Engineer: How can a nanobody grip a site that mixes exposed hydrophobic side chains with charged ones? The target is the C-terminal domain of the RNA polymerase alpha chain.

Target: MDSFSQSNHFLLNLPITELSLSENFKLRSKLMGFFTLQDIIGTNQKDLHELEDYSEHWYFEFVDFLRRKDLLNLLG

Starting nanobody: EVQLVESGGGVVQPGGSLRLSCAASGFIMSRVRMVWYRQAAGIERELIARIAPTGNTNYVDSVKGRFTISRDNSENTMYLQMNSLRAEDTGLYYCAKTNLLDDGLTRIFIWGQGTLVTVSS

Backbone model:
């Protein structure tokens, strides 16, 4: 039984373009083929770093957004 | 060295089909966004289809339902299946890899030499 009934889980399935993230984040996510945050979470971590449009700043912004929304535990 | 080689162009009647190929070397195609563009005489190149590393595809309205982009990762090759061809599809077809530079502002393209498609009545 998962007790995390958090109001912020809906954010994971919104288009990234609708979220309060930088234009750079939105563009890189689009180029890599990530439409929602759930698409990023579902990607194998070691494969993520191999994408040509991956950047450390992009990943930091992603992690920070999850932290601010109390969703960081979804990264394992 | 990054290289892209298109092939499969030719002369076809309206309503016909062609399958274009884009063979890549010097990079792993599944790690970057790949695109198809075309250029008719006297017109700027136009985007027609793209495929992301995830496999997600996107098409301009003029080719939706008629063209299909796909990728074979084991052969490092991208394809464009073109069905129900029309005279306005005539042009030089290019594949490209595209990504952002580290500055996050500059989008770069690396192009093949193109393959000619002629749809003649």
């Amino acid at each position: 039984m998962d007790s995390f009934s958090q109001s912020n889980h809906f954010l994971l399935n919104l288009p990234i373009t609708e979220l309060s993230l930088s234009e750079n984040f939105k563009l890189r996510s689009k180029l890599m083929g990530f439409f929602t945050l759930q698409d990023i979470i579902g990607t194998n971590q070691k494969d993520l770093h191999e994408l040509e449009d991956y950047s450390e700043h992009w990943y930091f912004e992603f992690v920070d957004f999850l932290r601010r929304k109390d969703l960081l535990n979804l990264l394992g | 060295e990054v290289q892209l080689v298109e092939s499969g162009g030719g002369v076809v009647q309206p309503g016909g089909s062609l399958r274009l190929s884009c063979a890549a070397s010097g990079f792993i195609m599944s790690r970057v966004r790949m695109v198809w563009y075309r250029q008719a005489a006297g017109i700027e190149r136009e985007l027609i289809a793209r495929i992301a590393p995830t496999g997600n595809t996107n098409y301009v309205d003029s080719v939706k339902g008629r063209f299909t982009i796909s990728r074979d990762n084991s052969e490092n090759t991208m394809y464009l299946q073109m069905n129900s061809l029309r005279a306005e599809d005539t042009g030089l077809y290019y594949c490209a890899k595209t990504n952002l530079l580290d500055d996050g502002l500059t989008r770069i393209f690396i192009w093949g030499q193109g393959t000619l498609v002629t749809v003649s009545s």

Analyst: It has to cover hydrophobic surface without stranding charges away from water. All structures and outcomes here are computed, with no measured affinities behind them. Numbering is sequential along each chain and follows no antibody scheme.

Engineer: The first candidate changes binder serine 30 to tyrosine and arginine 33 to leucine, in CDR1. Ser30 has no steady contact; Arg33 hydrogen-bonds to the backbone of target Lys30 and Leu31 and rests on the latter. Is that favourable?

Analyst: It is predicted to be neutral, so the start remains the parent sequence, our best so far. Tyr30 grazes target Leu51, and Leu33 grazes Leu31. Arg33's hydrogen bonds may bring little net benefit.

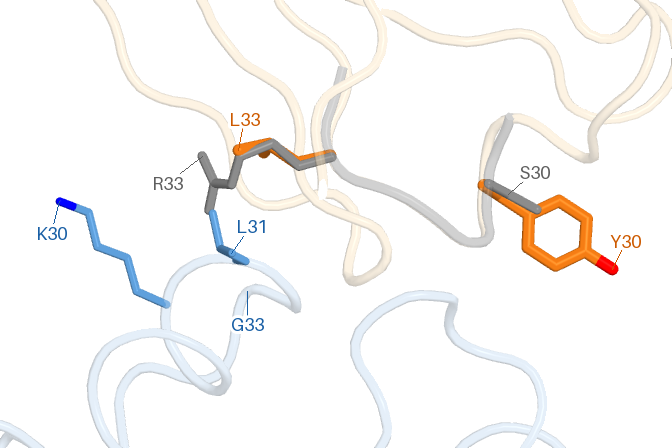
Serine 30 to tyrosine and arginine 33 to leucine, with old side chains gray, new ones orange, and target Lys30, Leu31 and Gly33 blue. Only one of the repeated predictions is pictured each time, with dashes for its possible hydrogen bonds; only those that persist from model to model count as bonds in the text.

Engineer: Is serine 30 to methionine with leucine 100 to valine an upgrade? In CDR3, Leu100 lies against target Leu27, Arg28 and Leu31, with a backbone hydrogen bond to Asp53.

Analyst: No, a large predicted downgrade, with no reliable binding geometry. Valine may be too short for that patch, though neither substitution is isolated.

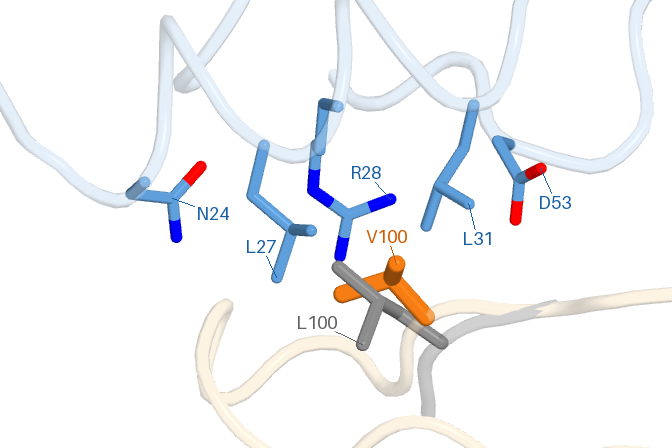
Leucine 100 to valine, near target Leu27, Arg28 and Leu31.

Engineer: How does arginine 107 to valine compare? Arg107, in CDR3, only brushes target Leu31.

Analyst: It far outperforms the parent sequence in predicted binding and replaces it. Val107 covers target Leu27 and Leu31, and binder Leu105 reaches Glu23. A compact hydrocarbon probably suits those leucines, outweighing lost hydrogen bonds to target Lys30 and Asp53 and binder Arg33's approach to the like-charged Lys30.

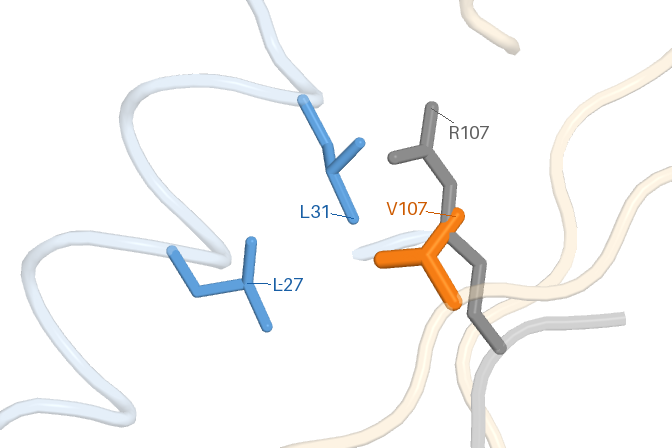
Arginine 107 to valine, beside target Leu27 and Leu31.

Engineer: Should I expect a boost from asparagine 56 to glutamate with lysine 97 to asparagine? Asn56 skims target Gly33; Lys97 forms a salt bridge with target Glu52.

Analyst: No, expect a steep decline. No convincing complex emerges, plausibly because the salt bridge goes, though Glu56 could contribute.

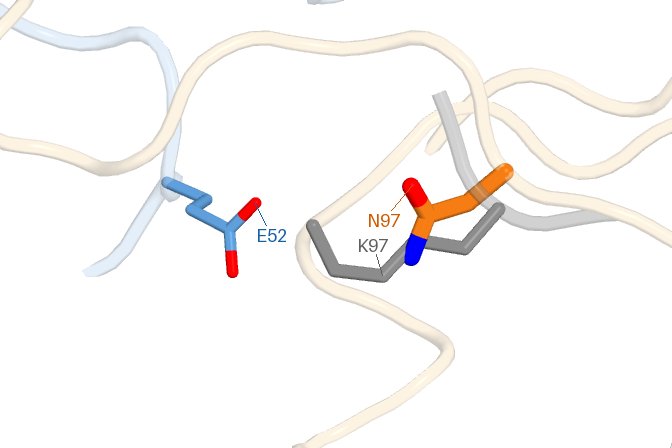
Lysine 97 to asparagine, overlaid on the parent's pose beside target Glu52.

Engineer: Characterise leucine 100 to arginine with threonine 106 to serine. Leu100 covers target Leu27, Arg28 and Leu31; Thr106 grazes Leu27.

Analyst: Severely impaired predicted binding, with uncertain placement. Arginine would put a positive charge among leucines and beside target Arg28, a likely mismatch.

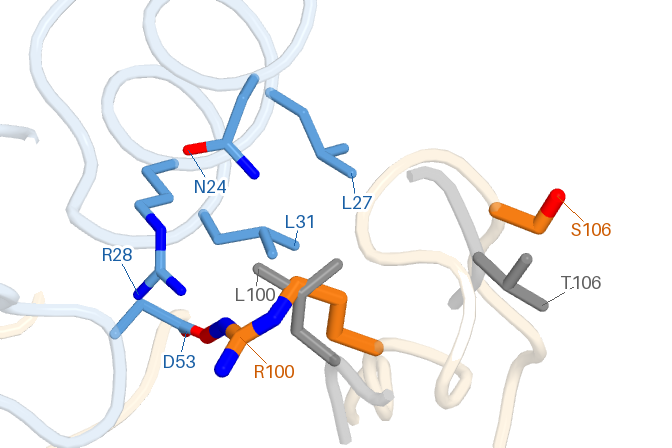
Leucine 100 to arginine and threonine 106 to serine, near target Leu27, Arg28 and Leu31.

Engineer: Is proline 53 to leucine favourable? Pro53, in CDR2, nestles against target Met32 and Leu51.

Analyst: No, it is predicted to be highly unfavourable, and docking becomes unreliable. Leucine is hydrophobic too, so proline's compact shape or backbone constraint probably matters.

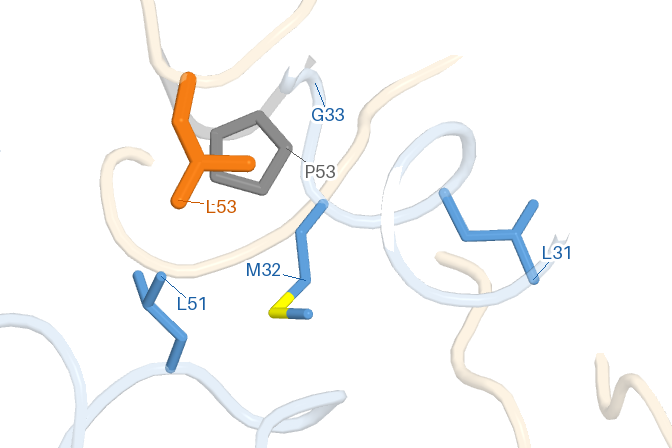
Proline 53 to leucine, near target Met32 and Leu51.

Engineer: Is proline 53 to alanine, at that same contact, an upgrade when paired with leucine 105 to phenylalanine? Leu105 leans on target Glu23.

Analyst: No, a major predicted downgrade, without a dependable pose. That fits a need for proline's ring, although Phe105 may share the blame.

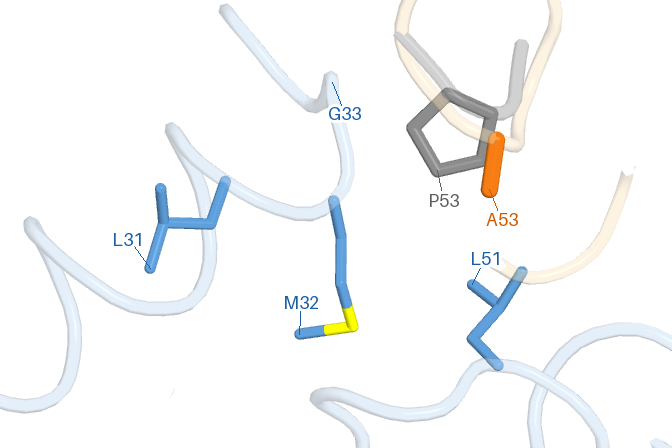
Proline 53 to alanine, near target Met32 and Leu51.

Engineer: How does arginine 31 to lysine compare? Arg31 rests on target Glu50 and shares a backbone-to-backbone hydrogen bond with Glu52.

Analyst: Its predicted affinity closely matches the parent sequence, which stays. Lys31 keeps both contacts and adds a salt bridge to Glu50, so either long, positive side chain seems to serve.

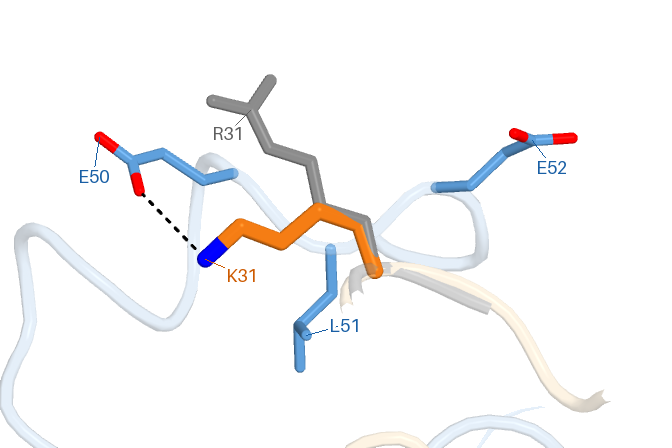
Arginine 31 to lysine, beside target Glu50, Leu51 and Glu52.

Engineer: Should threonine 54 to phenylalanine with asparagine 99 to histidine boost binding? Thr54 contacts target Gly33 and Phe34; Asn99 brushes target Glu52.

Analyst: Yes, a boost is predicted, and both carry forward. Phe54 spans target Phe34, Thr43, Asp47 and Leu51, while His99 still only brushes Glu52. Broader aromatic packing is a plausible cause, though untested alone.

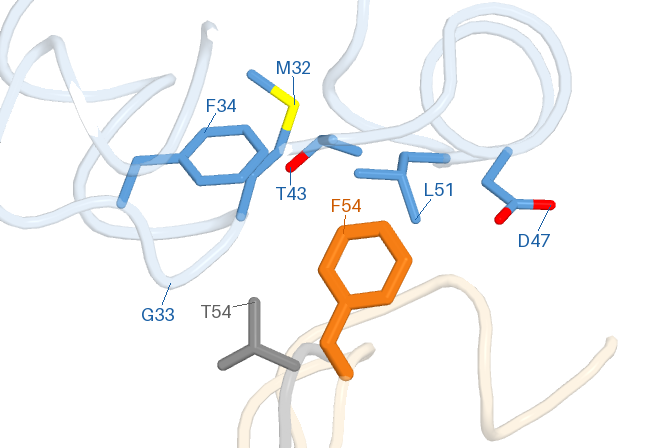
Threonine 54 to phenylalanine, among target Phe34, Thr43, Asp47 and Leu51.

Engineer: Characterise lysine 97 to histidine, at the CDR3 salt bridge to target Glu52.

Analyst: Greatly impaired binding is predicted. His97 makes no steady contact. Shorter and mostly neutral, histidine probably cannot replace lysine's reach and charge.

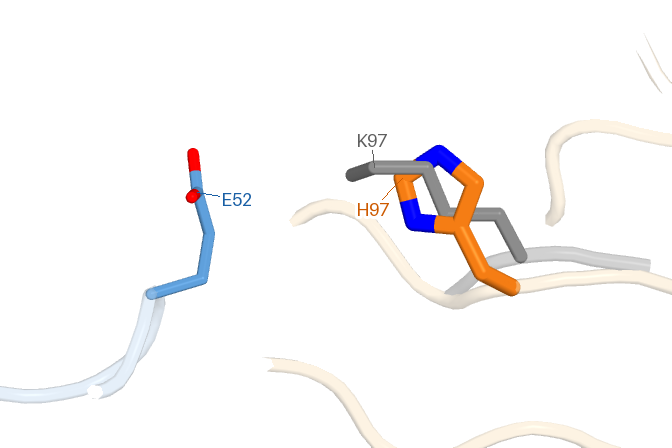
Lysine 97 to histidine, with target Glu52.

Engineer: Is serine 30 to proline with arginine 31 to tyrosine favourable? Ser30 now skims target Leu51; Arg31 holds target Glu50 and Glu52.

Analyst: No, strongly unfavourable in the prediction. Pro30 has no steady contact and Tyr31 keeps both, so contacts explain little. Lost charge or a constrained loop could be responsible.

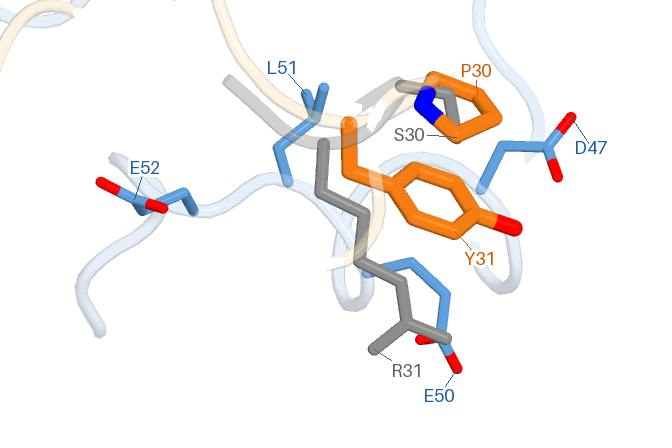
Serine 30 to proline and arginine 31 to tyrosine, near target Glu50, Leu51 and Glu52.

Engineer: Is threonine 98 to isoleucine an upgrade? Thr98, in CDR3, lightly touches target Leu31 and Glu52.

Analyst: No, a large computed downgrade. Ile98 settles on Leu31, but binder Val107 loses its hold there, suggesting that they compete for space.

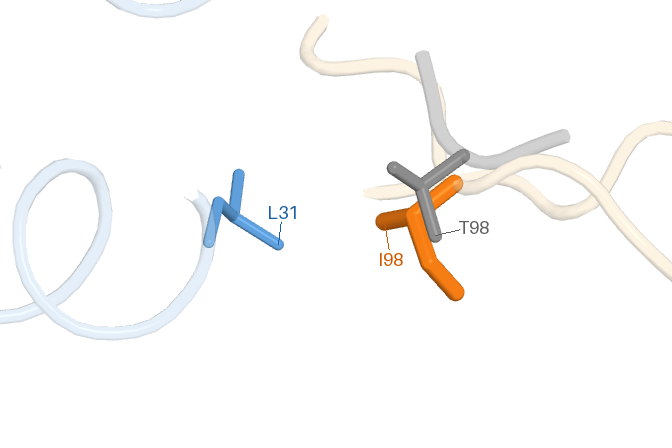
Threonine 98 to isoleucine, beside target Leu31.

Engineer: How does arginine 33 to methionine with threonine 106 to asparagine compare? Arg33 sits on target Leu31 near Lys30; Thr106 grazes target Leu27.

Analyst: It is predicted to outperform the parent sequence, and takes over. Met33 keeps the Leu31 contact, binder Thr98 joins it, and Asn106 still grazes Leu27. Relieved repulsion may help, but binder Arg50 now approaches target Lys30, and neither substitution is isolated.

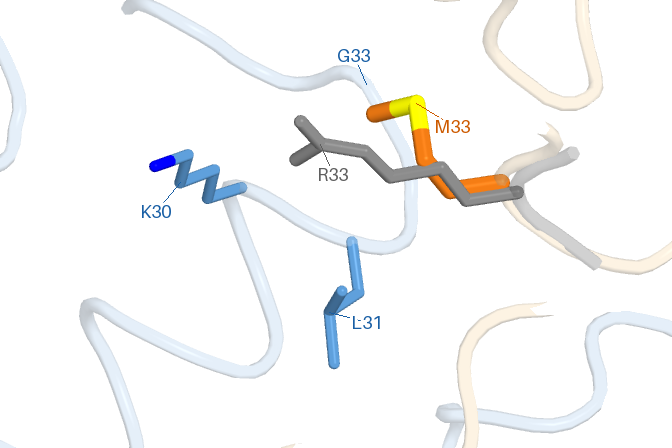
Arginine 33 to methionine, near target Lys30, Leu31 and Gly33.

Engineer: Should I expect a boost from arginine 31 to tyrosine with methionine 33 to isoleucine? Arg31 contacts target Glu50 and Glu52; Met33 contacts target Leu31.

Analyst: No, expect a sharp decline. Those contacts persist, and Tyr31 even hydrogen-bonds to Glu50 and reaches target Leu51. However, binder Phe54 leaves target Asp47, and binder Asn56 loses its hydrogen bond to target Gly33's backbone, so CDR2 may be displaced.

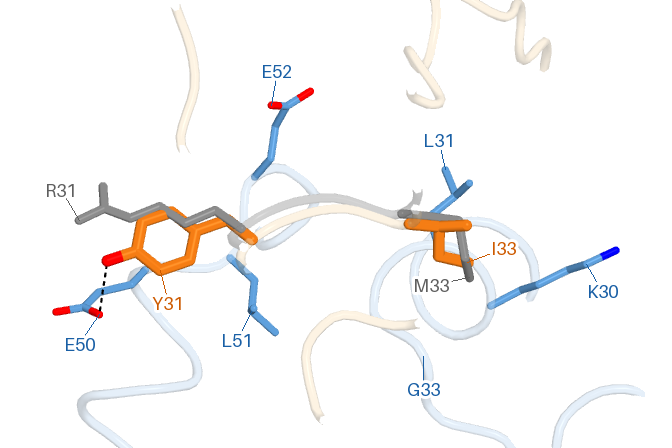
Arginine 31 to tyrosine and methionine 33 to isoleucine, near target Leu31, Glu50, Leu51 and Glu52.

Engineer: Characterise valine 32 to tyrosine. Val32, in CDR1, lies against target Glu52.

Analyst: Heavily impaired predicted binding. Tyr32 keeps that contact and hydrogen-bonds to Glu52, but binder Lys97 loses its salt bridge, apparently a poor trade.

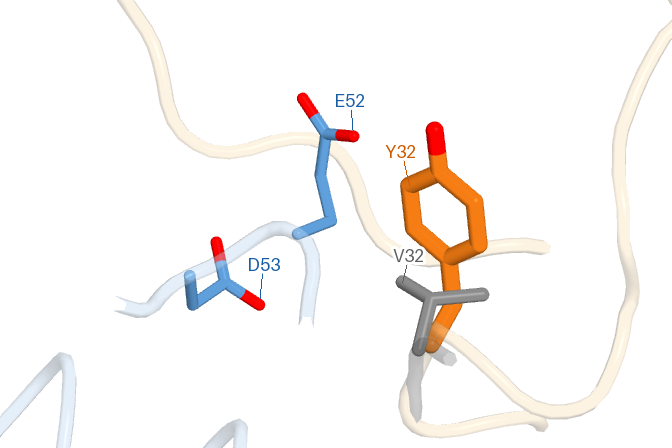
Valine 32 to tyrosine, beside target Glu52 and Asp53.

Engineer: Is arginine 31 to valine with proline 53 to methionine favourable? Arg31 meets target Glu50 and Glu52; Pro53 meets target Met32 and Leu51.

Analyst: No, it is predicted to be very unfavourable, with no trustworthy pose. Every candidate lacking Pro53 behaves this way, though Val31 may also hurt.

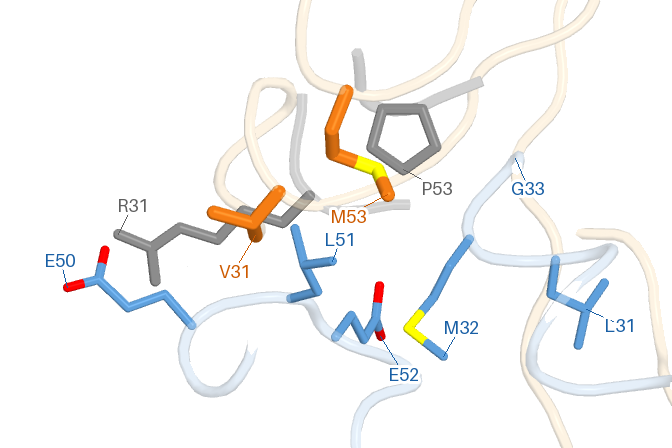
Arginine 31 to valine and proline 53 to methionine, near target Met32, Glu50, Leu51 and Glu52.

Engineer: Which design ranks highest overall?

Analyst: The one carrying Met33, Phe54, His99, Asn106 and Val107. Its interface is confidently modelled, and its predicted binding is far better than the start's.

Final nanobody: EVQLVESGGGVVQPGGSLRLSCAASGFIMSRVMMVWYRQAAGIERELIARIAPFGNTNYVDSVKGRFTISRDNSENTMYLQMNSLRAEDTGLYYCAKTHLLDDGLNVIFIWGQGTLVTVSS

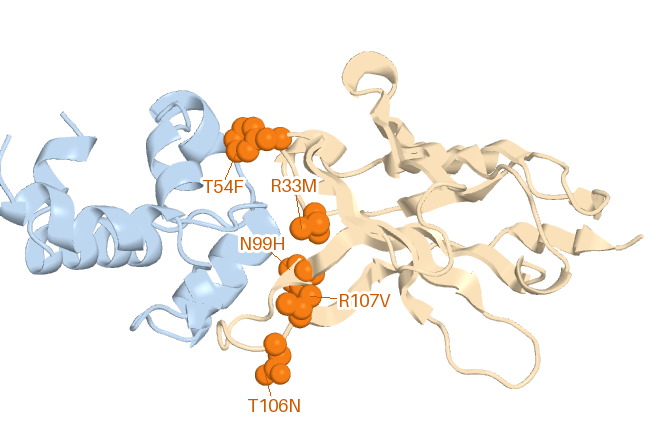
The final complex, target pale blue and binder pale orange, with side chains that differ from the start as orange spheres.

Engineer: What does this target want from a binder?

Analyst: The predictions favour fitted hydrophobic side chains over target Leu27 and Leu31: binder Val107 most clearly, with Leu100 and Met33 supported only by paired substitutions. Around target Met32, Phe34 and Leu51, they favour binder Pro53 and probably an aromatic ring at 54. The acidic stretch calls for binder Lys97 against target Glu52, and arginine or lysine at binder position 31 against Glu50.

They argue against replacing Pro53, shortening or charging Leu100, and enlarging binder positions 32 and 98, where an added contact can cost a neighbour a seemingly more valuable one.